A minibinder against an acyl-CoA thioesterase from Kocuria marina

A glutamate sits on an exposed strand of the target, with several binder side chains gathered around its negative charge. The target is an acyl-CoA thioesterase from Kocuria marina, or possibly one domain of it, and the binder is a 69-residue miniprotein. All structures here are computed, and the effect of each replacement is deduced from a computer model of the interface, with nothing measured.

Target sequence: MEQRRATTQSSYRGRVAWVDTDAGGRIHHTAVFRWAEIVEHSLFRRIRPGFEAAVFPRRSVEATYHSVLVFDDEFEVLLWVGCVGRTSVTFVWEVRSGGVLCVEGRHTAVHVDAAGKPAPLPTWLRKGLEKEAHQVASAHGSESSEYAPDDRGGRGPDTPDEFTEAVT

Starting binder: MRDLKGKKVDEITLYKEDGYKFAEVEWKDGNKEITTLFMFPDSVSYDEIEKYVRDKFGLTDDDIKVIRQ

Predicted starting complex, target first:
């Protein structure tokens, strides 16, 4: 399948190495978080070349493992912007091997100031992330539901986290 | 990402690793065994995490095996 994907999404192709696995050759569950981070950083660099995202601690990560990945499997990670909050951004991602969905997940990165407190996304970053989210929705072509069905005022609260999670 | 409400949960394991806390949830989709992993800052308690997981899956029964490490 040689179809080129739209340039508005970020991807990473890799091969499972022994360092990614346990003794039985199956991936450690957290390996996919590192792979998703690679793609996330590529997306940030596309928004602003040279940008370093070292100041974005995670508020939460969620991953569902549908099929096993083992040593030497080739895989691809696809990552999209799911939700852009006031101080945070949620990324949604998939890990596929041979066209099969192996892992799907999401994580929320929180922008923090020099003191480590949640702070509003810089305007250039918010605009870049919103553009990425909009382009992905348009690329799906149909009735885009990437914004959530009810589209609850988008960002409603000042903080988009549902728990006021202990990111602080 | 798929809705986890109403899935048949077999086991929840709570543990700490690398300065984070995790909930590893084993559940079934038909005959297929599936794992969902949640990661939180270490400051979040196991009680809060278990509540979060139970809410996420819509769990109302108490016969779920929960292991705290």
């Amino acid at each position: 399948m040689e179809q080129r994907r739209a340039t508005t999404q970020s991807s990473y192709r890799g091969r499972v190495a022994w360092v990614d696995t346990d003794a039985g050759g199956r991936i450690h569950h957290t390996a996919v978080f590192r792979w998703a981070e690679i793609v996330e950083h590529s997306l940030f660099r596309r928004i602003r070349p040279g940008f370093e995202a070292a100041v974005f601690p995670r508020r939460s990560v969620e991953a569902t493992y549908h099929s096993v990945l083992v040593f030497d499997d080739e895989f691809e990670v696809l990552l999209w912007v799911g939700c852009v909050g006031r101080t945070s951004v949620t990324f949604v991602w998939e890990v596929r091997s041979g066209g099969v969905l192996c892992v799907e997940g999401r994580h929320t990165a929180v922008h923090v100031d020099a003191a480590g407190k949640p702070a509003p996304l810089p305007t250039w970053l918010r605009k870049g992330l919103e553009k990425e989210a909009h382009q992905v929705a348009s690329a799906h072509g149909s009735e885009s539901s990437e914004y959530a069905p009810d589209d609850r005022g988008g960002r409603g609260p000042d903080t988009p986290d549902e728990f006021t999670e202990a990111v602080t | 990402m798929r809705d986890l409400k109403g899935k048949k949960v077999d086991e929840i394991t709570l543990y700490k690793e690398d300065g984070y806390k995790f909930a590893e949830v084993e559940w079934k989709d038909g005959n297929k065994e599936i794992t969902t992993l949640f990661m939180f800052p270490d400051s979040v308690s196991y009680d809060e995490i278990e509540k979060y997981v139970r809410d996420k899956f819509g769990l109302t029964d108490d016969d779920i095996k929960v292991i705290r490490q």

That glutamate is the target's Glu62. The binder's third strand runs antiparallel to the strand that carries it, with backbone hydrogen bonds joining binder Thr35, Leu37 and Met39 to target Tyr65, Ala63 and Val61, respectively. Side chains alternate between the faces of a strand. On one face, binder Leu37 and Met39 meet Phe33 of a target helix. On the other, binder Thr36 hydrogen-bonds to target Thr64, and binder Phe38 rests against Glu62, which also forms a salt bridge with Lys56 of the binder's helix.

Each step makes one or more replacements in the incumbent, the best binder so far.

The first step is Y52P, and predicted binding is essentially unchanged. Tyr52, in the binder's helix, only grazes the target's Glu62 and Phe163. Proline lies against target Pro160 instead, the pose shifts, and binder Arg2 loses contact with target His66. The gain and loss may offset each other, and the starting design remains the incumbent.

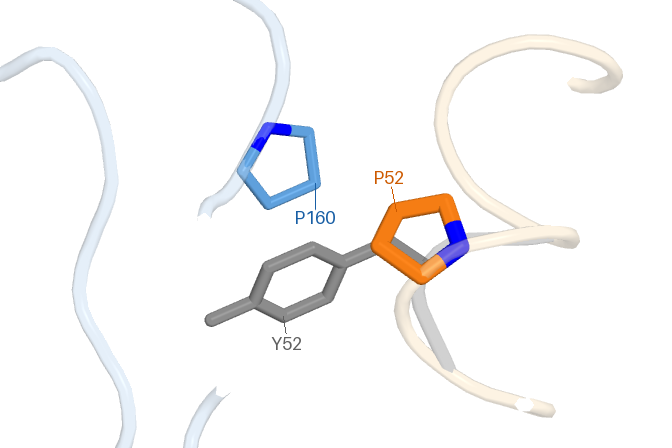
Y52P near target Pro160, with the old binder laid onto the new pose; the old side chain is gray, the new one orange and the target's residues blue. Throughout, dashed lines are the polar contacts of just the one model drawn; some don't hold up in repeat predictions, and the text doesn't count them.

E17Q, S43E and K56M come together, and they reduce predicted binding. The model no longer places the binder with confidence. Neither Glu17 in the binder's first strand nor Ser43 in a loop has a steady target contact, whereas Lys56 pairs with Glu62. Methionine cannot form that salt bridge, which makes it a suspect, but the three changes cannot be separated.

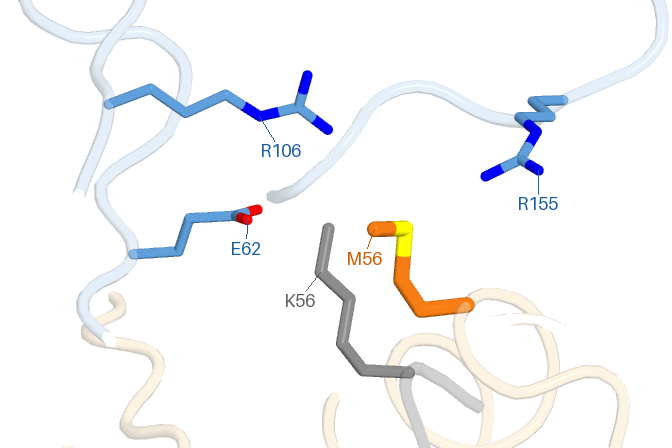
K56M with target Glu62, Arg106 and Arg155.

With R2K, L4K and I34P, predicted binding is reduced and the pose becomes uncertain. In the incumbent's opening loop, Arg2 touches target His66 and forms a salt bridge with target Glu104, while Leu4 brushes Glu62 and Thr64. Binder Ile34 lightly touches the target from Thr64 to His66. Proline there could distort the pairing strand, though either lysine may share the blame.

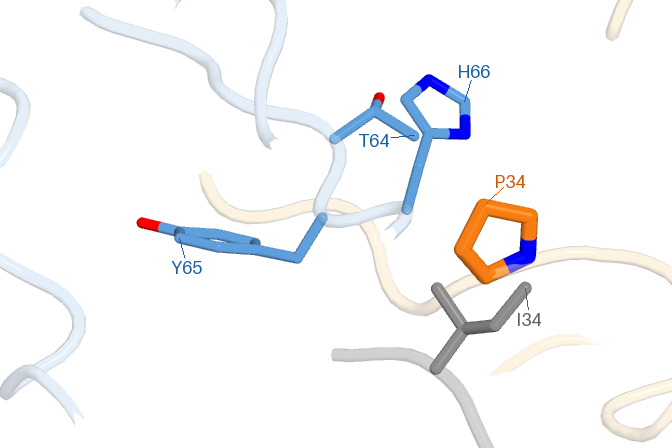
I34P beside target Thr64, Tyr65 and His66.

E17I leaves predicted binding about the same. Neither side chain makes a steady contact with the target, which probably explains why a charged residue can give way to a hydrophobic one with so little effect. The incumbent keeps Glu17.

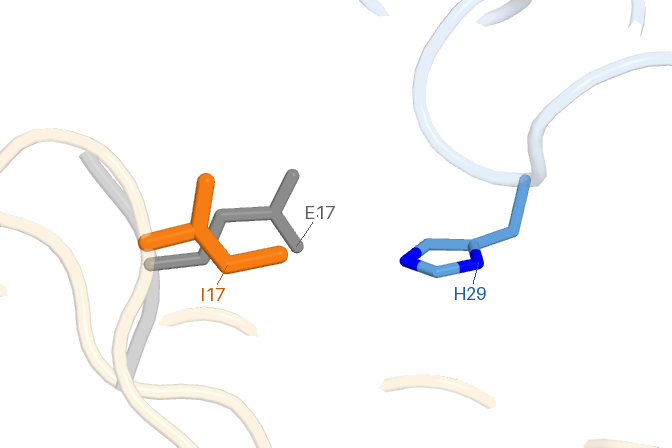
E17I with target His29.

The next step combines L37N, Y52K and K56L, and predicted binding is reduced. No reliable pose emerges. Asparagine is small and polar, a poor substitute for the leucine packed against target Phe33, and leucine at binder position 56 gives up the salt bridge to Glu62. Lysine also removes the lightly contacting ring at position 52. Any of these could contribute.

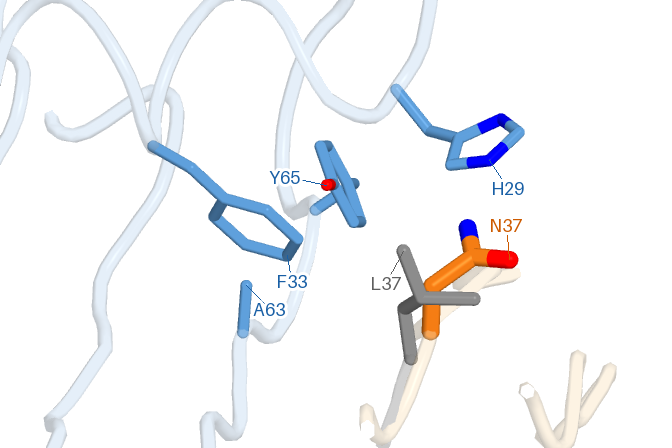
L37N near target His29, Phe33, Ala63 and Tyr65, with the variant laid onto the earlier design's pose.

F22M reduces predicted binding. Phe22 projects from the binder's second strand onto Thr30 of the target's helix, and with methionine the model cannot settle on a pose. Both residues are hydrophobic, so the ring's breadth and rigidity seem to be what suit this spot.

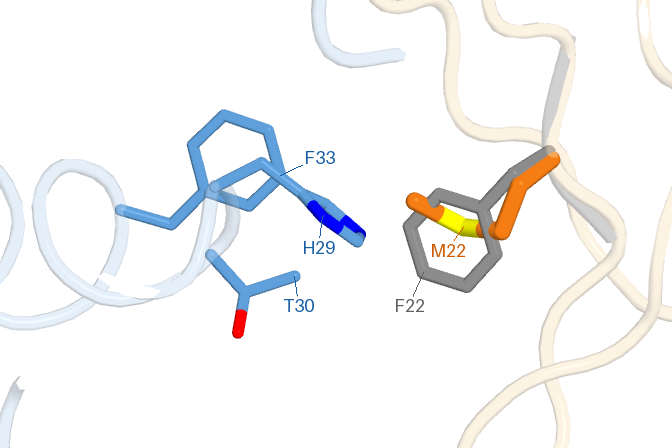
F22M near target His29, Thr30 and Phe33, with the variant laid onto the earlier design's pose.

After K32P, predicted binding is reduced. Lys32, early in the binder's third strand, hydrogen-bonds to the backbone of target His66, and the proline variant has no trustworthy placement. Proline has no hydrogen-bond donor and restricts the backbone, so it may both remove this bond and bend the strand.

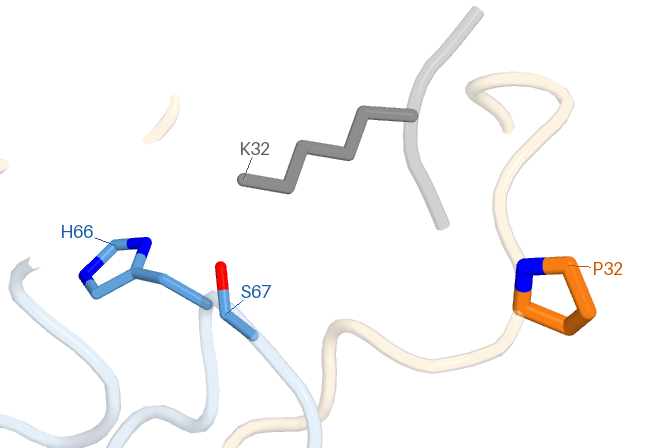
K32P near target His66 and Ser67, with the variant laid onto the earlier design's pose.

I34D also gives reduced predicted binding. Although binder Ile34 only skims the target's Thr64, Tyr65 and His66, aspartate leaves the pose in doubt. Aspartate is poor at forming strands and costly to shield from water, so a light contact may still demand the proper backbone preference and polarity.

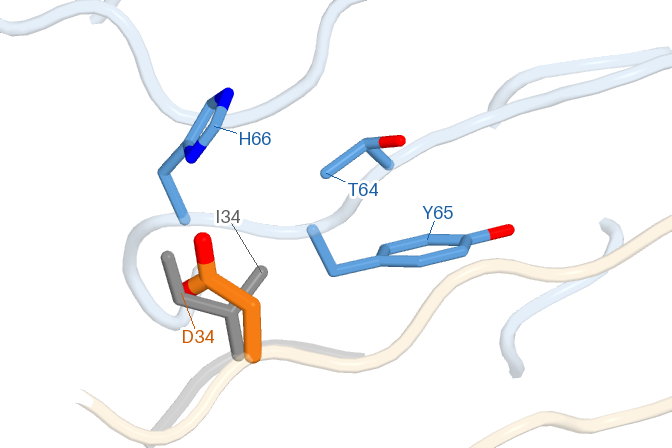
I34D beside target Thr64, Tyr65 and His66.

For F38K, the result is reduced predicted binding. Binder Phe38 packs against Glu62, and one might expect lysine to pair with that acid, yet the model finds no convincing complex. A glutamate offers a short hydrocarbon stem as well as a charge, and a ring may cover it better than lysine can.

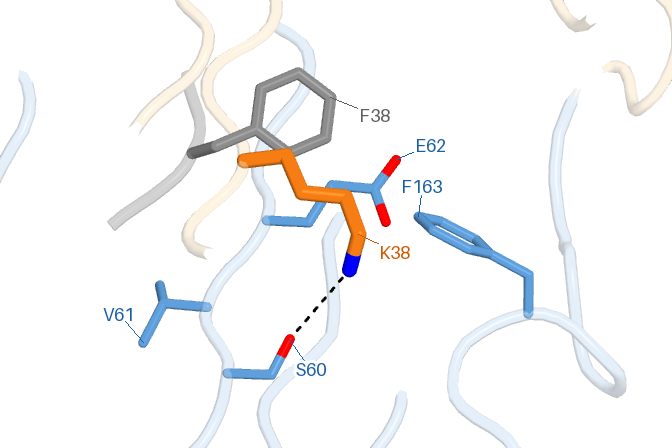
F38K with target Ser60, Val61, Glu62 and Phe163.

With E24M, predicted binding is improved. Glu24, in the binder's second strand, barely reaches target His29, and methionine has no steady target contact, so the contacts do not explain the gain. Removing a charge at the rim of the interface is one possible cause. This variant becomes the incumbent.

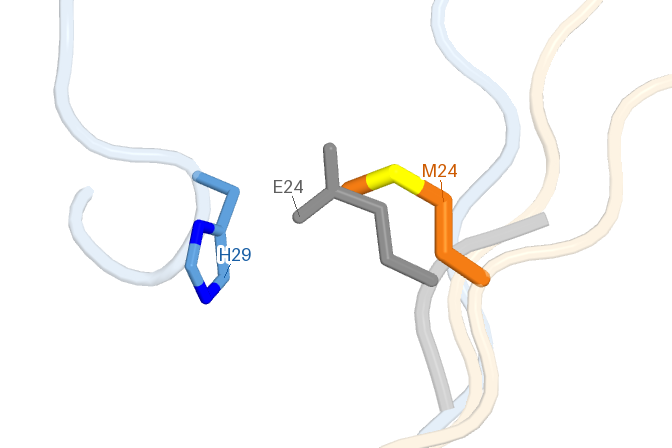
E24M with target His29.

F38L reduces predicted binding. Leucine still packs against the target's Glu62, but the pose shifts. Keeping a hydrophobic contact is apparently not enough, perhaps because the smaller, branched side chain does not hold the binder where the flat ring does.

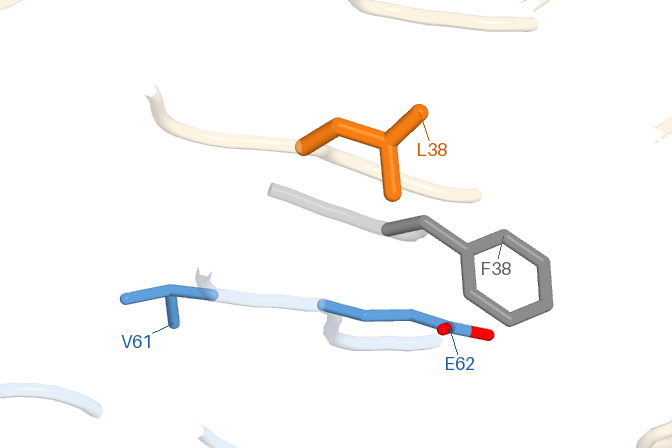
F38L beside target Val61 and Glu62.

D55K improves predicted binding. Neither residue at this position in the binder's helix touches the target steadily, but nearby binder Tyr52 now packs against target Phe163. The target's tail is rich in acidic residues, so reversing the charge may let the helix approach it more easily. Lys55 joins Met24 in the incumbent.

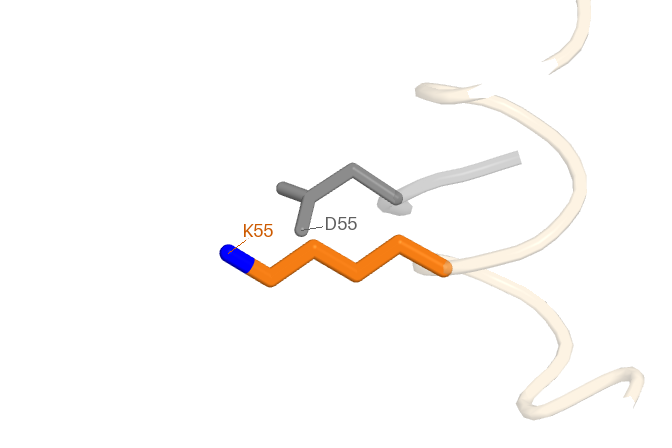
D55K, with no target residue close enough to be drawn.

Under F38I, predicted binding is sharply reduced. Isoleucine still touches Glu62, but binder Phe40 loses its contact with target Ser60. Binder Lys32 gains packing on target His66, and binder Lys56 no longer sits near the like charge of target Arg106, yet these changes do not compensate. Lysine, leucine and isoleucine all fall short at position 38, which points to a need for the aromatic ring's size and shape.

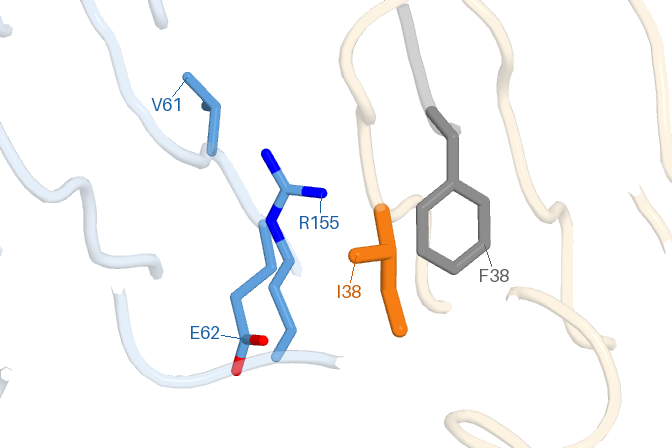
F38I with target Val61, Glu62 and Arg155.

L4F, I34L and P41S arrive in one step, and predicted binding is improved. Binder Phe4 packs on Glu62 and binder Leu34 on Thr64 and His66, where their predecessors make only glancing contact. In the loop after the binder's third strand, Pro41 by now just grazes target Arg59, whereas serine hydrogen-bonds to the backbone of target Glu162 and lies against Glu165. The pose shifts, and binder Met1 leaves the target's Glu62, Glu104 and Gly105. All three replacements are carried forward, and the credit belongs to the group.

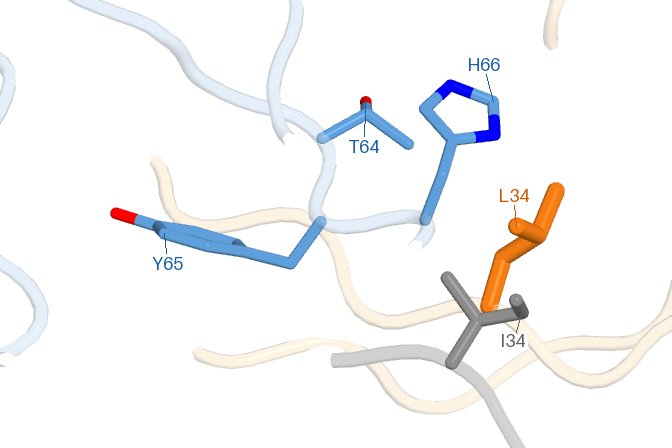
I34L beside target Thr64, Tyr65 and His66.

T36M brings a large reduction in predicted binding. Binder Thr36 hydrogen-bonds across the paired strands to target Thr64, and the methionine variant cannot be placed with confidence. Threonine offers a hydroxyl and a branched shape that favors strands. Methionine has neither, and both losses may matter.

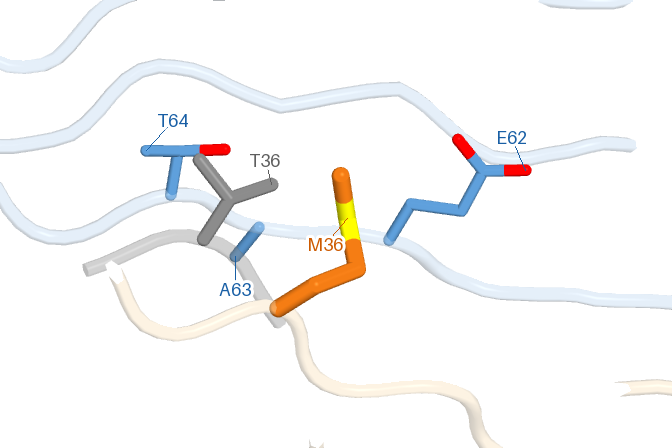
T36M with target Glu62, Ala63 and Thr64.

With K56Y, predicted binding is greatly reduced. Tyrosine packs on the target's Glu62 but cannot replace the salt bridge, and binder Phe4 loses its own contact with that glutamate. The earlier methionine and leucine variants also lack the charge, though they carry other changes. This isolated replacement is better evidence that position 56 needs a positive side chain.

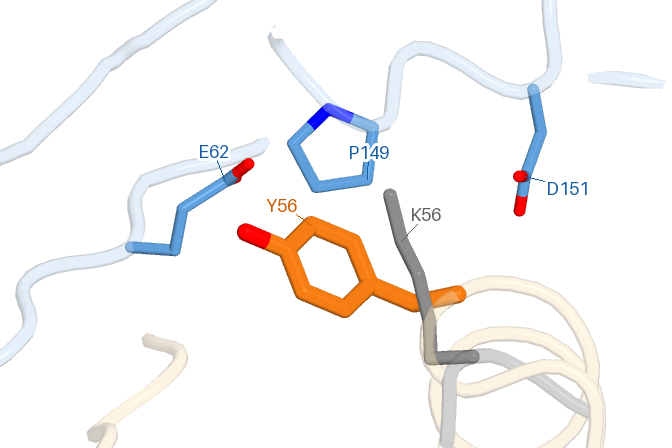
K56Y with target Glu62, Pro149 and Asp151.

Predicted binding is reduced by S41D. Binder Ser41's hydrogen bond to the backbone of Glu162 and its packing on Glu165 both disappear, and the pose shifts. Aspartate makes no steady contact, plausibly because it lacks serine's hydroxyl donor and brings a negative charge toward these target glutamates.

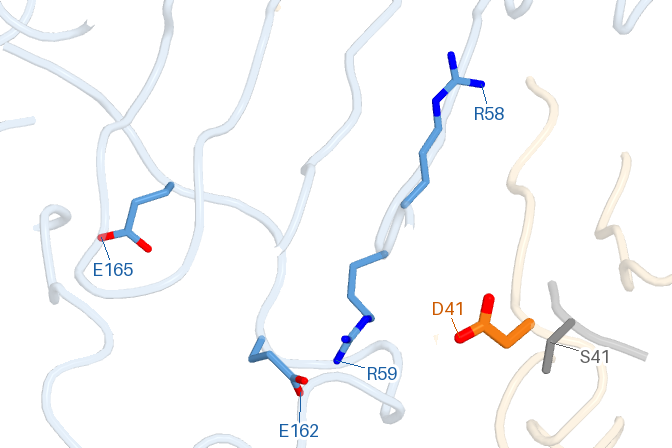
S41D with target Arg58, Arg59, Glu162 and Glu165.

M39F reduces predicted binding by a wide margin. In the incumbent, Met39 fits among the target's Phe33, Val61 and Val167. Phenylalanine keeps the contacts with Phe33 and Val61, including the backbone pairing, but loses Val167 as the pose shifts. This hydrophobic recess seems to suit a flexible chain better than a rigid ring, the reverse of the preference at binder position 22.

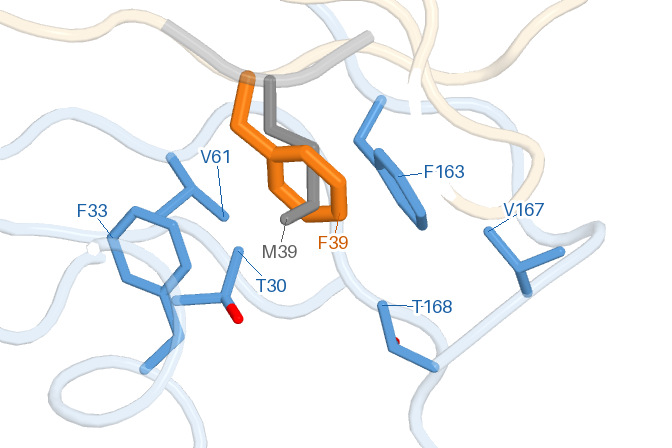
M39F with target Thr30, Phe33, Val61, Phe163, Val167 and Thr168.

E17M, L34D and K55Y together leave predicted binding much reduced, and the model offers no dependable pose. In the incumbent, Glu17 only brushes target His29, Leu34 packs on Thr64 and His66, and Lys55 now forms a salt bridge with target Asp158. Tyrosine cannot keep that bridge, and aspartate at position 34 has already fared poorly alone. Both are plausible causes, but their shares are unknown.

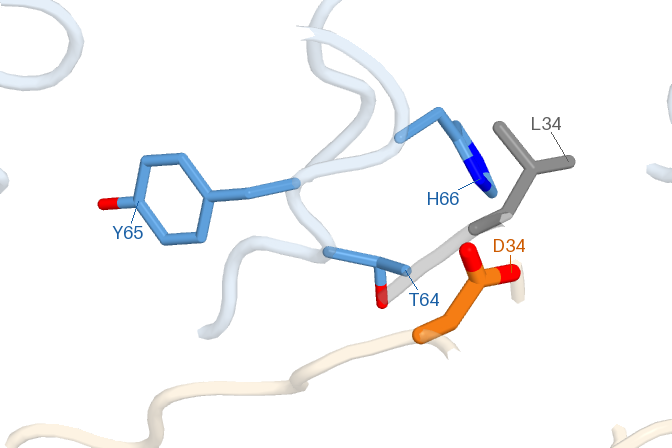
L34D beside target Thr64, Tyr65 and His66.

The best design overall carries L4F, E24M, I34L, P41S and D55K. Its predicted binding is greatly improved over the start, and the model is confident of its interface.

Final binder: MRDFKGKKVDEITLYKEDGYKFAMVEWKDGNKELTTLFMFSDSVSYDEIEKYVRKKFGLTDDDIKVIRQ

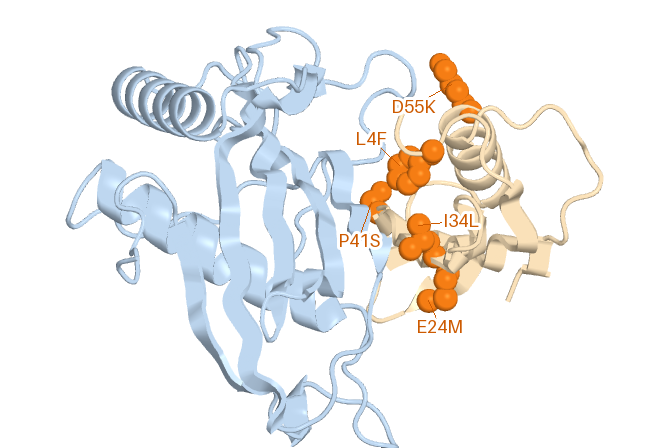
The whole final complex, with the target pale blue, the binder pale orange and the side chains that differ from the start as orange spheres.

The predictions favor a binder that pairs a strand with the target's Val61, Ala63 and Tyr65 through positions 39, 37 and 35. On the face toward target Phe33, they favor flexible methionine at binder position 39 and phenylalanine at 22 against Thr30, with Leu37 packing on His29 and Phe33. On the other face, they favor threonine at 36 for Thr64, and an aromatic ring at 38 and a positive charge at 56 for Glu62. Phe4 and Leu34 add packing on this face, although their separate benefits are untested.

Toward the target's acidic tail, the predictions favor lysine at binder position 55 near Asp158 and a small hydrogen-bond donor at 41 near Glu162. Binder Tyr20, Val44 and Tyr52 also rest on this tail, at Val167, Glu162 and Thr159 respectively, while binder Tyr15 hydrogen-bonds to target His29 near the target helix. The predictions argue against proline in the pairing strand, aspartate at 34 or 41, and giving up the charge at 56. They also warn against treating hydrophobic residues as interchangeable, since positions 22, 38 and 39 each prefer a particular shape.